# Mutating a nanobody against ribosomal protein uL23

Target, large ribosomal subunit protein uL23 from Enterococcus faecalis: MELLDVIKRPVITEKSMLAMDEKKYTFEVDTRANKTLVKQAVESAFDVKVANVNILNVRPKFKRMGKYAGYTKKRRKAIVTLTEDSKEIQLFEAAE

Starting nanobody: EVQLLESGGGLVQPGGSLRLSCAASGFTFSSSSMSWVRQAPGKGPEWVSGINYSGDNIYYADSVKGRFTISRDNSKNTLYLQMNSLRAEDTAVYYCAKLVWDIAEGQIKEYRGQGTLVTVSS

This is the structural model for those sequences.
Amino acid sequence: MELLDVIKRPVITEKSMLAMDEKKYTFEVDTRANKTLVKQAVESAFDVKVANVNILNVRPKFKRMGKYAGYTKKRRKAIVTLTEDSKEIQLFEAAE
Amino acid sequence: EVQLLESGGGLVQPGGSLRLSCAASGFTFSSSSMSWVRQAPGKGPEWVSGINYSGDNIYYADSVKGRFTISRDNSKNTLYLQMNSLRAEDTAVYYCAKLVWDIAEGQIKEYRGQGTLVTVSS
């Protein structure tokens, strides 16, 4: 698996945006990714130093939506904490 | 514009050694993490090794660990891959690569050069 394929997208919620002040960033990652692979991918893509990675597995859930029913897809999230001396990850253009 | 140019490939016998170089320009090399990727004939790309901008974090794929050494010279804007104990399965086009978070498109993009062919054959 290439590092390009490890990080799918940033996860942006009110909670995850507040955590950015503490140099914590949340990403949806490939379901095959482990802590080491996520650390490599984030450092490579954003040119930062990673102190820690926490993996969260989001289980498929059965849901009914009117006449449609099925399982949600399996998802994996990673919470990445940068070192104190690392620069921050800029996910969006700076406000002016 | 990001520009990457690989060199140092060639034909070598099994057990031999090669040193690849990648000349970088168009970006601040000394603040960028870099990697090597290879693609064998008829196969998908395979990540080989990576090095952070300061050179103090270095990573290898299990298939090359102990045989390949990545390094960089920030004063020369150059990335290196020392390949020792080469095997036939190391035959591939080798690319140096840079990942970039593209803010406008909200996705990670890969820049790589034209590649340099390494052939390991008796």
């Amino acid at each position: 698996m290439e590092l390009l394929d490890v990080i799918k997208r940033p996860v942006i919620t009110e909670k995850s945006m507040l955590a950015m002040d503490e140099k914590k960033y949340t990403f949806e990652v490939d379901t095959r990714a482990n802590k080491t692979l996520v650390k490599q991918a984030v450092e490579s893509a954003f040119d930062v130093k990673v102190a820690n990675v926490n993996i969260l597995n989001v289980r498929p859930k059965f849901k009914r939506m009117g006449k449609y029913a099925g399982y949600t897809k399996k998802r994996r999230k990673a919470i990445v904490t940068l070192t104190e001396d690392s620069k921050e990850i800029q996910l969006f253009e700076a406000a002016e | 514009e990001v520009q990457l140019l690989e060199s140092g490939g060639g034909l070598v016998q099994p057990g031999g050694s090669l040193r690849l170089s990648c000349a970088a320009s168009g970006f601040t090399f000394s603040s960028s993490s870099m990697s090597w990727v290879r693609q064998a004939p008829g196969k998908g790309p395979e990540w080989v090794s990576g090095i952070n901008y300061s050179g103090d974090n270095i990573y290898y794929a299990d298939s090359v660990k102990g045989r390949f050494t990545i390094s960089r010279d920030n004063s020369k804007n150059t990335l290196y891959l020392q390949m020792n104990s080469l095997r036939a399965e190391d035959t591939a086009v080798y690319y140096c690569a840079k990942l970039v978070w593209d803010i406008a498109e909200g996705q990670i993009k890969e820049y790589r050069g034209q590649g340099t062919l390494v052939t390991v054959s008796s």

The site on the target combines nonpolar residues, including L3, L4, I7, A45 and F46, with a polar stretch running from helical K39, Q40 and E43 to loop residues D47 and K49. All structures and binding effects here come from computation and would need checking by experiment.

Numbering is sequential along each chain, without an antibody scheme, and residues belong to the nanobody unless marked as the target's. Each variant is made from and compared with the reference, the best design so far.

## Variant 1: Y53D

Y53 in CDR2 rests against target D47 and K49. What does aspartate do here?

Prediction: Computed binding goes down, and the nanobody cannot be placed reliably. Aspartate removes the aromatic surface and probably repels target D47.

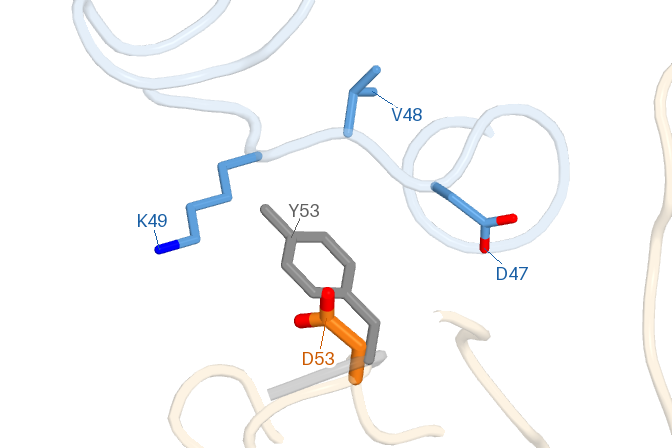
Y53D beside target D47, V48 and K49, with the old side chain gray, the new one orange and target residues blue. Throughout, dashed lines are the polar contacts of just the one model drawn; only those that persist from model to model count as bonds in the text.

## Variant 2: D102S and I108V

In CDR3, D102 has no consistent partner, while I108 lies against target L4, I7 and A45. How do serine and valine compare?

Prediction: Predicted affinity is about the same, so the reference stays. S102 also lacks a partner, and V108 reaches the same nonpolar patch, which apparently tolerates a shorter hydrophobic group.

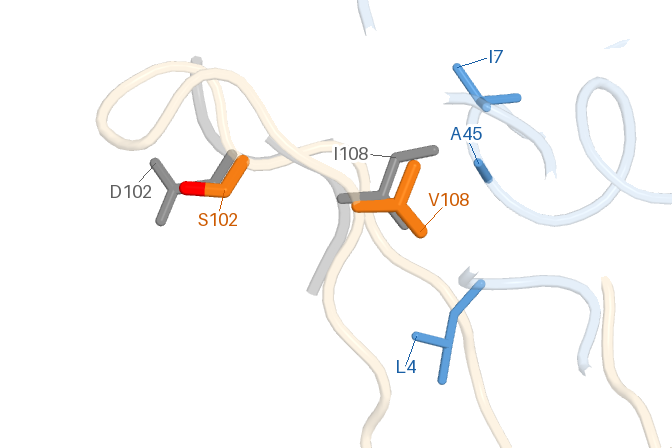
I108V and D102S with target L4, I7 and A45.

## Variant 3: S31T and I108E

S31 in CDR1 grazes target D47, and I108 covers target L4, I7 and A45. What follows from threonine and glutamate?

Prediction: Predicted affinity decreases sharply, leaving no dependable model of the complex. Burying a charge in the nonpolar patch is the likely cause, though neither mutation is tested alone.

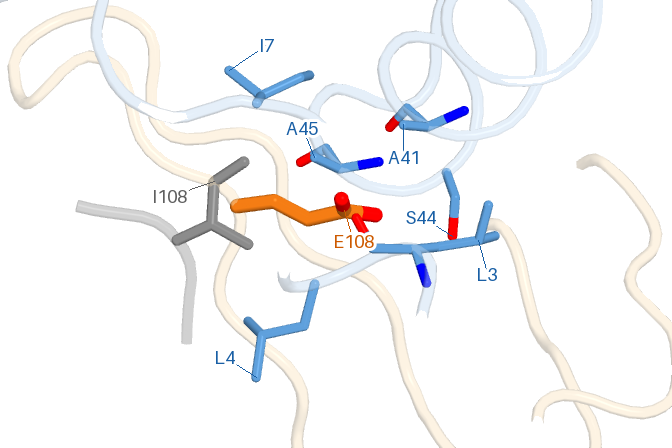
I108E, overlaid on the reference pose, with target L3, L4, I7, A41, S44 and A45.

## Variant 4: A104R and I108V

A104 in CDR3 makes no lasting contact, while I108 meets target L4, I7 and A45. What happens with arginine and valine?

Prediction: The pair is predicted to diminish binding greatly, and its placement is uncertain. Valine is tolerated in variant 2, so suspicion falls on arginine, although the contacts offer no explanation.

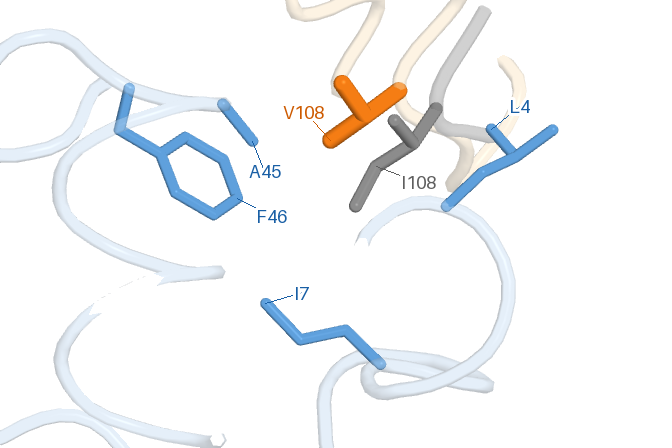
I108V, overlaid on the reference pose, with target L4, I7, A45 and F46.

## Variant 5: S33R

S33 in CDR1 sits against target S44 and hydrogen-bonds to the backbone of target E43, while its own backbone bonds to target D47. How does arginine fare?

Prediction: Computed binding goes down steeply, and no reliable arrangement emerges. This close to the target helix, there is probably no room for a long side chain.

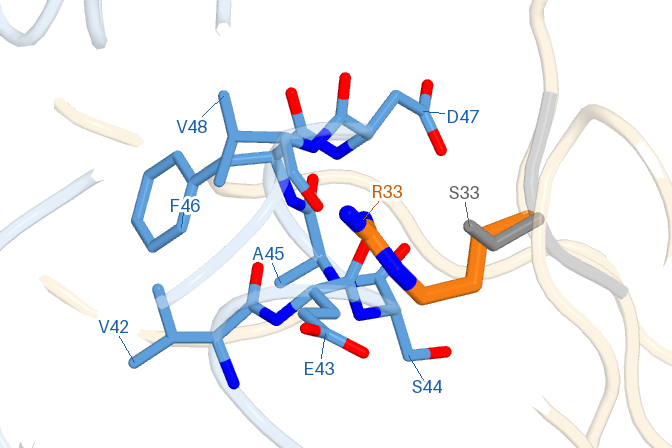
S33R, overlaid on the reference pose, with target V42 through V48.

## Variant 6: S32G and S33T

In CDR1, S32 brushes target D47, and S33 contacts target E43, S44 and D47. What do glycine and threonine change?

Prediction: Computed binding holds roughly level, and the reference is retained. G32 remains marginal, while T33 keeps the hydrogen bonds and adds packing against target E43. Threonine seems small enough to stand in for serine.

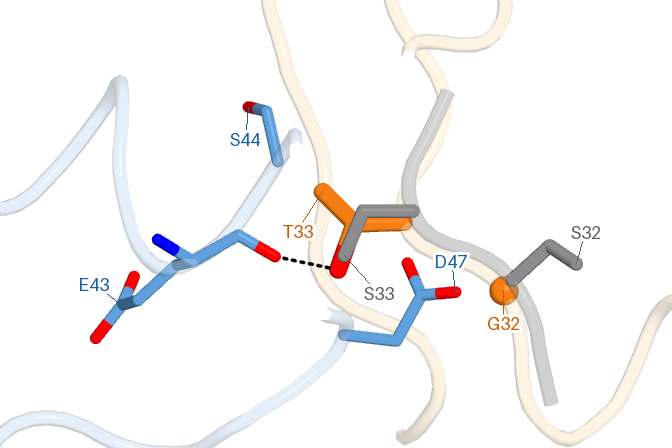
S33T and S32G with target E43, S44 and D47.

## Variant 7: Y53E and N57K

In CDR2, Y53 leans on target D47 and K49, and N57 just reaches target E43. What results from glutamate at 53 and lysine at 57?

Prediction: Predicted affinity is far lower, with no trustworthy bound structure. As in variant 1, an acid near target D47 may be repelled, but the lysine could also contribute.

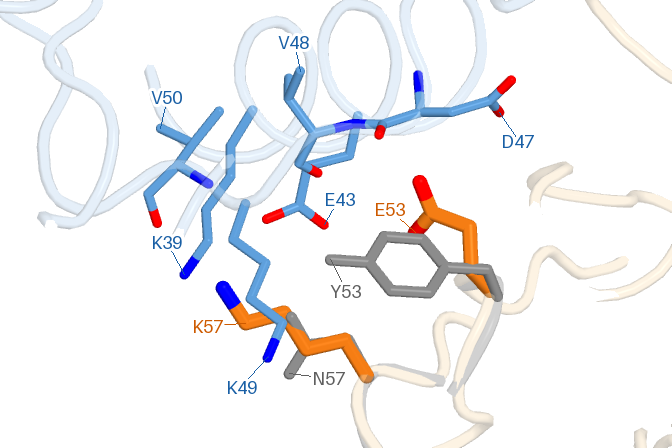
Y53E and N57K with target K39, E43, D47 and K49.

## Variant 8: N52H and N57E

N52 in CDR2 has no regular partner, and N57 only skims target E43. How do histidine and glutamate perform?

Prediction: The modelled interface improves, and this variant becomes the reference. H52 lies against target E43 and K49 and hydrogen-bonds to the backbone of target V48. E57 forms a salt bridge with target K39 but sits near the like charge of target E43, and Y53 loses target K49. The new contacts appear to outweigh these costs.

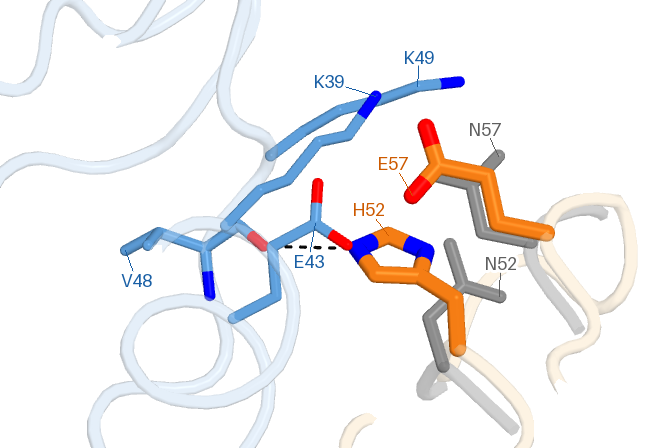
N57E and N52H with target K39, E43, V48 and K49.

## Variant 9: Y59L and I108P

Y59 in CDR2 now touches target Q40, and I108 touches target I7 and A45. What is the effect of leucine and proline?

Prediction: The modelled interface deteriorates. L59 meets target T36, K39 and Q40, and W47 and L99 gain contacts, but P108 reaches only target L4 and Y53 loses target V48. Proline may cover the patch poorly or distort CDR3, though losing the tyrosine could matter too.

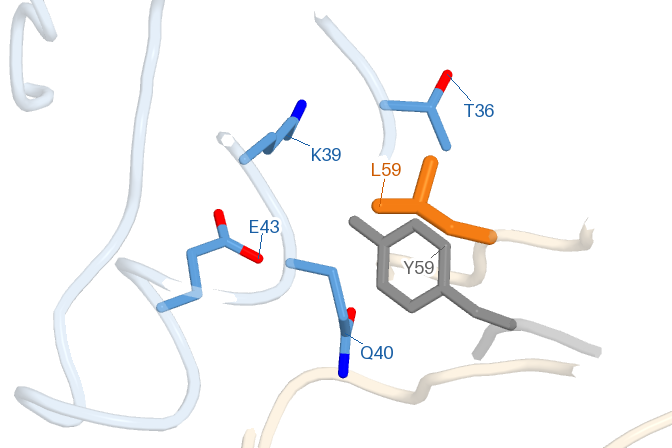
Y59L with target T36, K39, Q40 and E43.

## Variant 10: S32N

S32 makes only glancing contact with target D47. What does the larger asparagine do?

Prediction: Predicted affinity decreases. N32 settles against target D47, while framework W47 loses target Q40. A shift in how the nanobody sits is possible, but the contacts give no firm explanation.

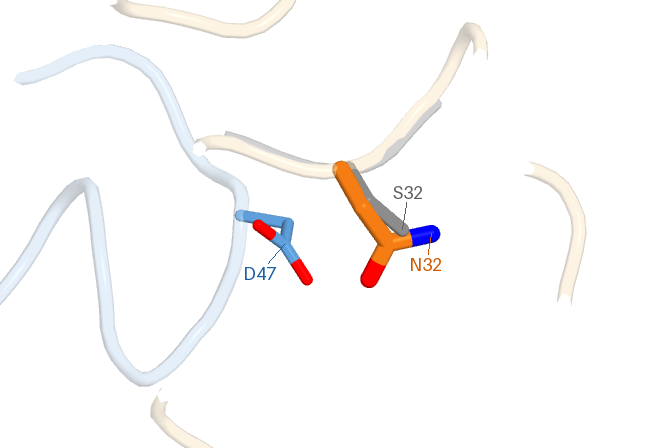
S32N with target D47.

## Variant 11: H52D and Y53T

H52 engages target E43, V48 and K49, and Y53 adjoins target D47 and V48. What if they become aspartate and threonine?

Prediction: Computed binding goes far down, and the binding geometry is unresolved. Removing both rings plausibly costs packing, and D52 may repel target E43.

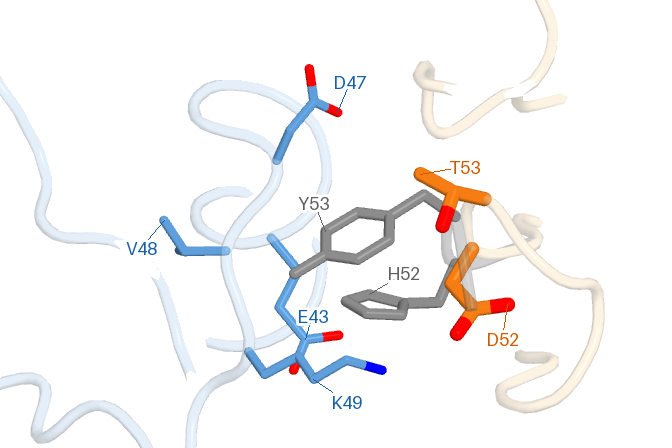
H52D and Y53T with target E43, D47, V48 and K49.

## Variant 12: S31R and S35Y

In CDR1, S31 lightly contacts target D47, and S35 has no stable partner. How do arginine and tyrosine fare?

Prediction: The pair is predicted to boost binding and becomes the reference. R31 stays peripheral, whereas Y35 reaches target L3. L99 gains target A41 and a backbone hydrogen bond to target S44, and I103 gains target L91. Tyrosine may fill a gap beside the nonpolar patch, although its effect is not separated from arginine's.

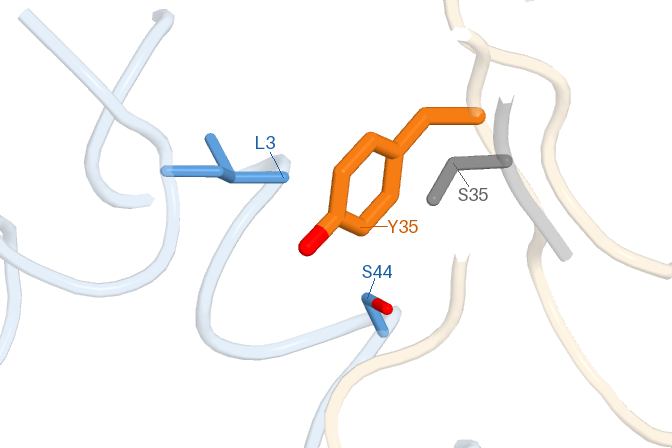
S35Y with target L3 and S44.

## Variant 13: Y35S and H52N

Y35 touches target L3, and H52 contacts target E43, V48 and K49. What happens when both return to their starting residues?

Prediction: The modelled interface deteriorates markedly. S35 loses target L3, N52 merely grazes target K49, and L99 gives up its recent gains. S33 and Y53 recover some contacts, apparently too little to replace the two rings.

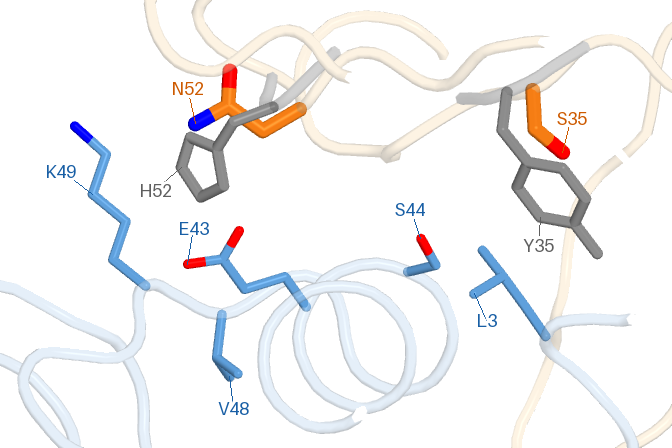
H52N and Y35S with target L3, E43, S44, V48 and K49.

## Variant 14: S33T

S33 now rests on target S44. What does threonine do on its own?

Prediction: Predicted affinity is essentially unchanged, so serine stays. T33 adds contact with target E43 and backbone hydrogen bonds to target S44 and D47, while W47 and Y59 also gain contacts. Extra contacts evidently need not raise predicted affinity.

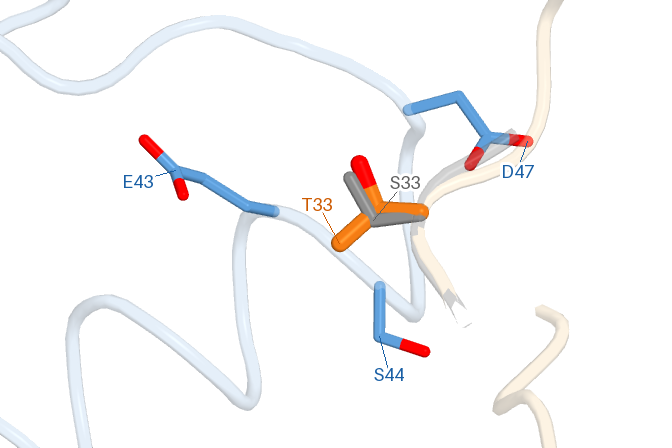
S33T with target E43, S44 and D47.

## Variant 15: L99V

L99 in CDR3 nestles among target L3, L4, A41, S44 and A45, its backbone hydrogen-bonding to that serine. How does valine compare?

Prediction: Predicted affinity is much lower. V99 loses the hydrogen bond and target L3 and A41, although I108 picks up target L4. Valine is probably too short to fill this hollow.

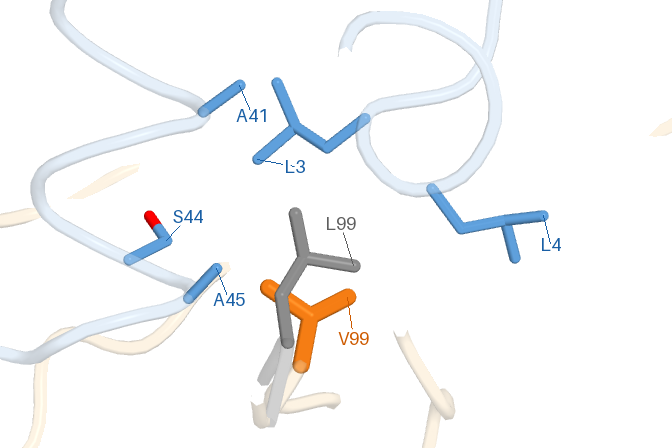
L99V with target L3, L4, A41, S44 and A45.

## Variant 16: L99I

L99 spans target L3, L4, A41, S44 and A45. What about its isomer, isoleucine?

Prediction: Computed binding goes down, though less than with valine. I99 keeps target L3 but loses target A41 and the hydrogen bond, while I108 trades target A45 for L4. Branching next to the backbone seems to fit less well, even at equal size.

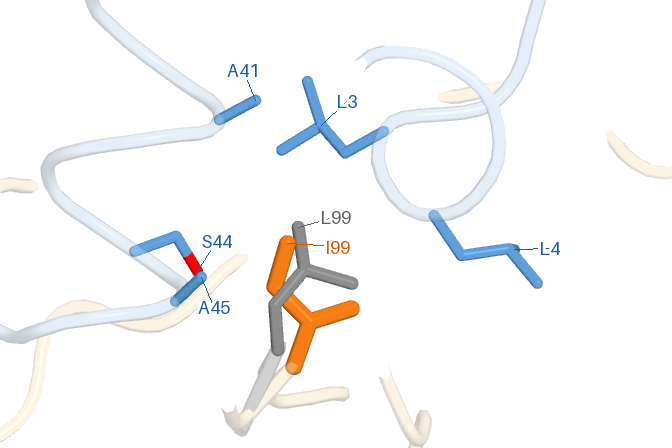
L99I with target L3, L4, A41, S44 and A45.

## Variant 17: E57N

E57 forms a salt bridge with target K39 while lying close to target E43. What does restoring asparagine do?

Prediction: Predicted affinity increases, making this the reference. N57 fits against target E43 and hydrogen-bonds to it and to the backbone of target V50. S33 and W47 gain contacts, while Y53 loses target V48. Replacing repulsion with hydrogen bonds likely outweighs the lost salt bridge, which suggests that H52 drives the gain in variant 8.

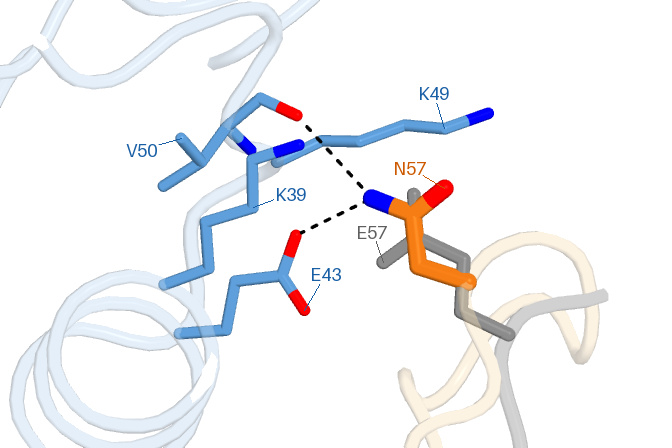
E57N with target K39, E43, K49 and V50.

## Variant 18: D56Q and K98T

D56 in CDR2 forms a salt bridge with target K49, as K98 in CDR3 does with target D47. What follows from glutamine and threonine?

Prediction: The mutations are predicted to diminish binding severely, and the complex cannot be modelled with confidence. Losing both charge pairs is the likely reason, with each one's share unknown.

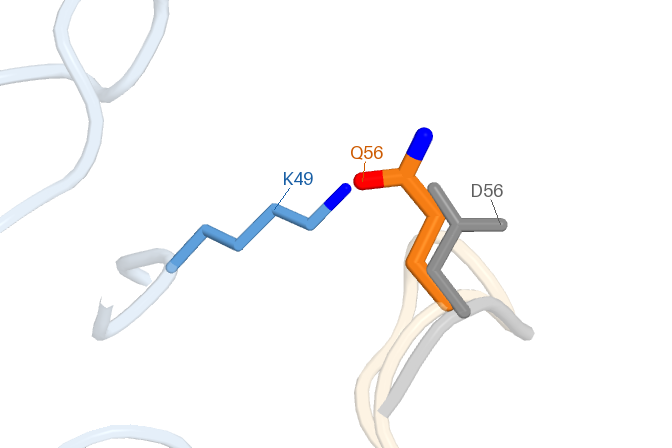
D56Q, overlaid on the reference pose, with target K49.

## The resulting design

The best design is variant 17, which differs from the start by S31R, S35Y and N52H and has far higher predicted affinity.

Its sequence: EVQLLESGGGLVQPGGSLRLSCAASGFTFSRSSMYWVRQAPGKGPEWVSGIHYSGDNIYYADSVKGRFTISRDNSKNTLYLQMNSLRAEDTAVYYCAKLVWDIAEGQIKEYRGQGTLVTVSS

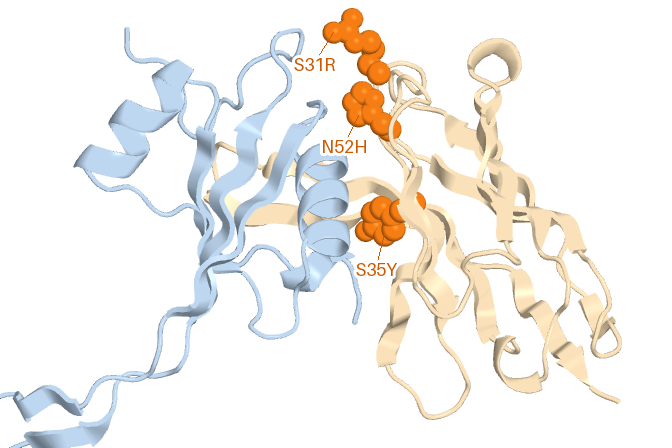
The final complex, with the target pale blue, the nanobody pale orange and side chains that differ from the start as orange spheres.

## What this target wants from a binder

The predictions favor hydrophobic cover for target L3, L4, I7 and A45: leucine at 99, isoleucine or valine at 108, and probably tyrosine at 35. W101 and I103 extend that cover to target F46, L91 and F92, while framework W47 lies against target L3 and Q40, although these three positions are never varied.

Along the polar stretch, they favor serine or threonine at 33, histidine at 52, tyrosine at 53 and neutral asparagine at 57. They also support keeping D56 and K98 opposite target K49 and D47, though the evidence for 52, 56 and 98 comes from paired mutations.

The predictions argue against arginine at 33, asparagine at 32, acids at 53, and valine or isoleucine at 99. Paired mutations also cast doubt on glutamate or proline at 108 and arginine at 104. Because the target's acids and lysines lie close together, a charge on the binder is expected to help most where it reaches its partner without approaching a like charge.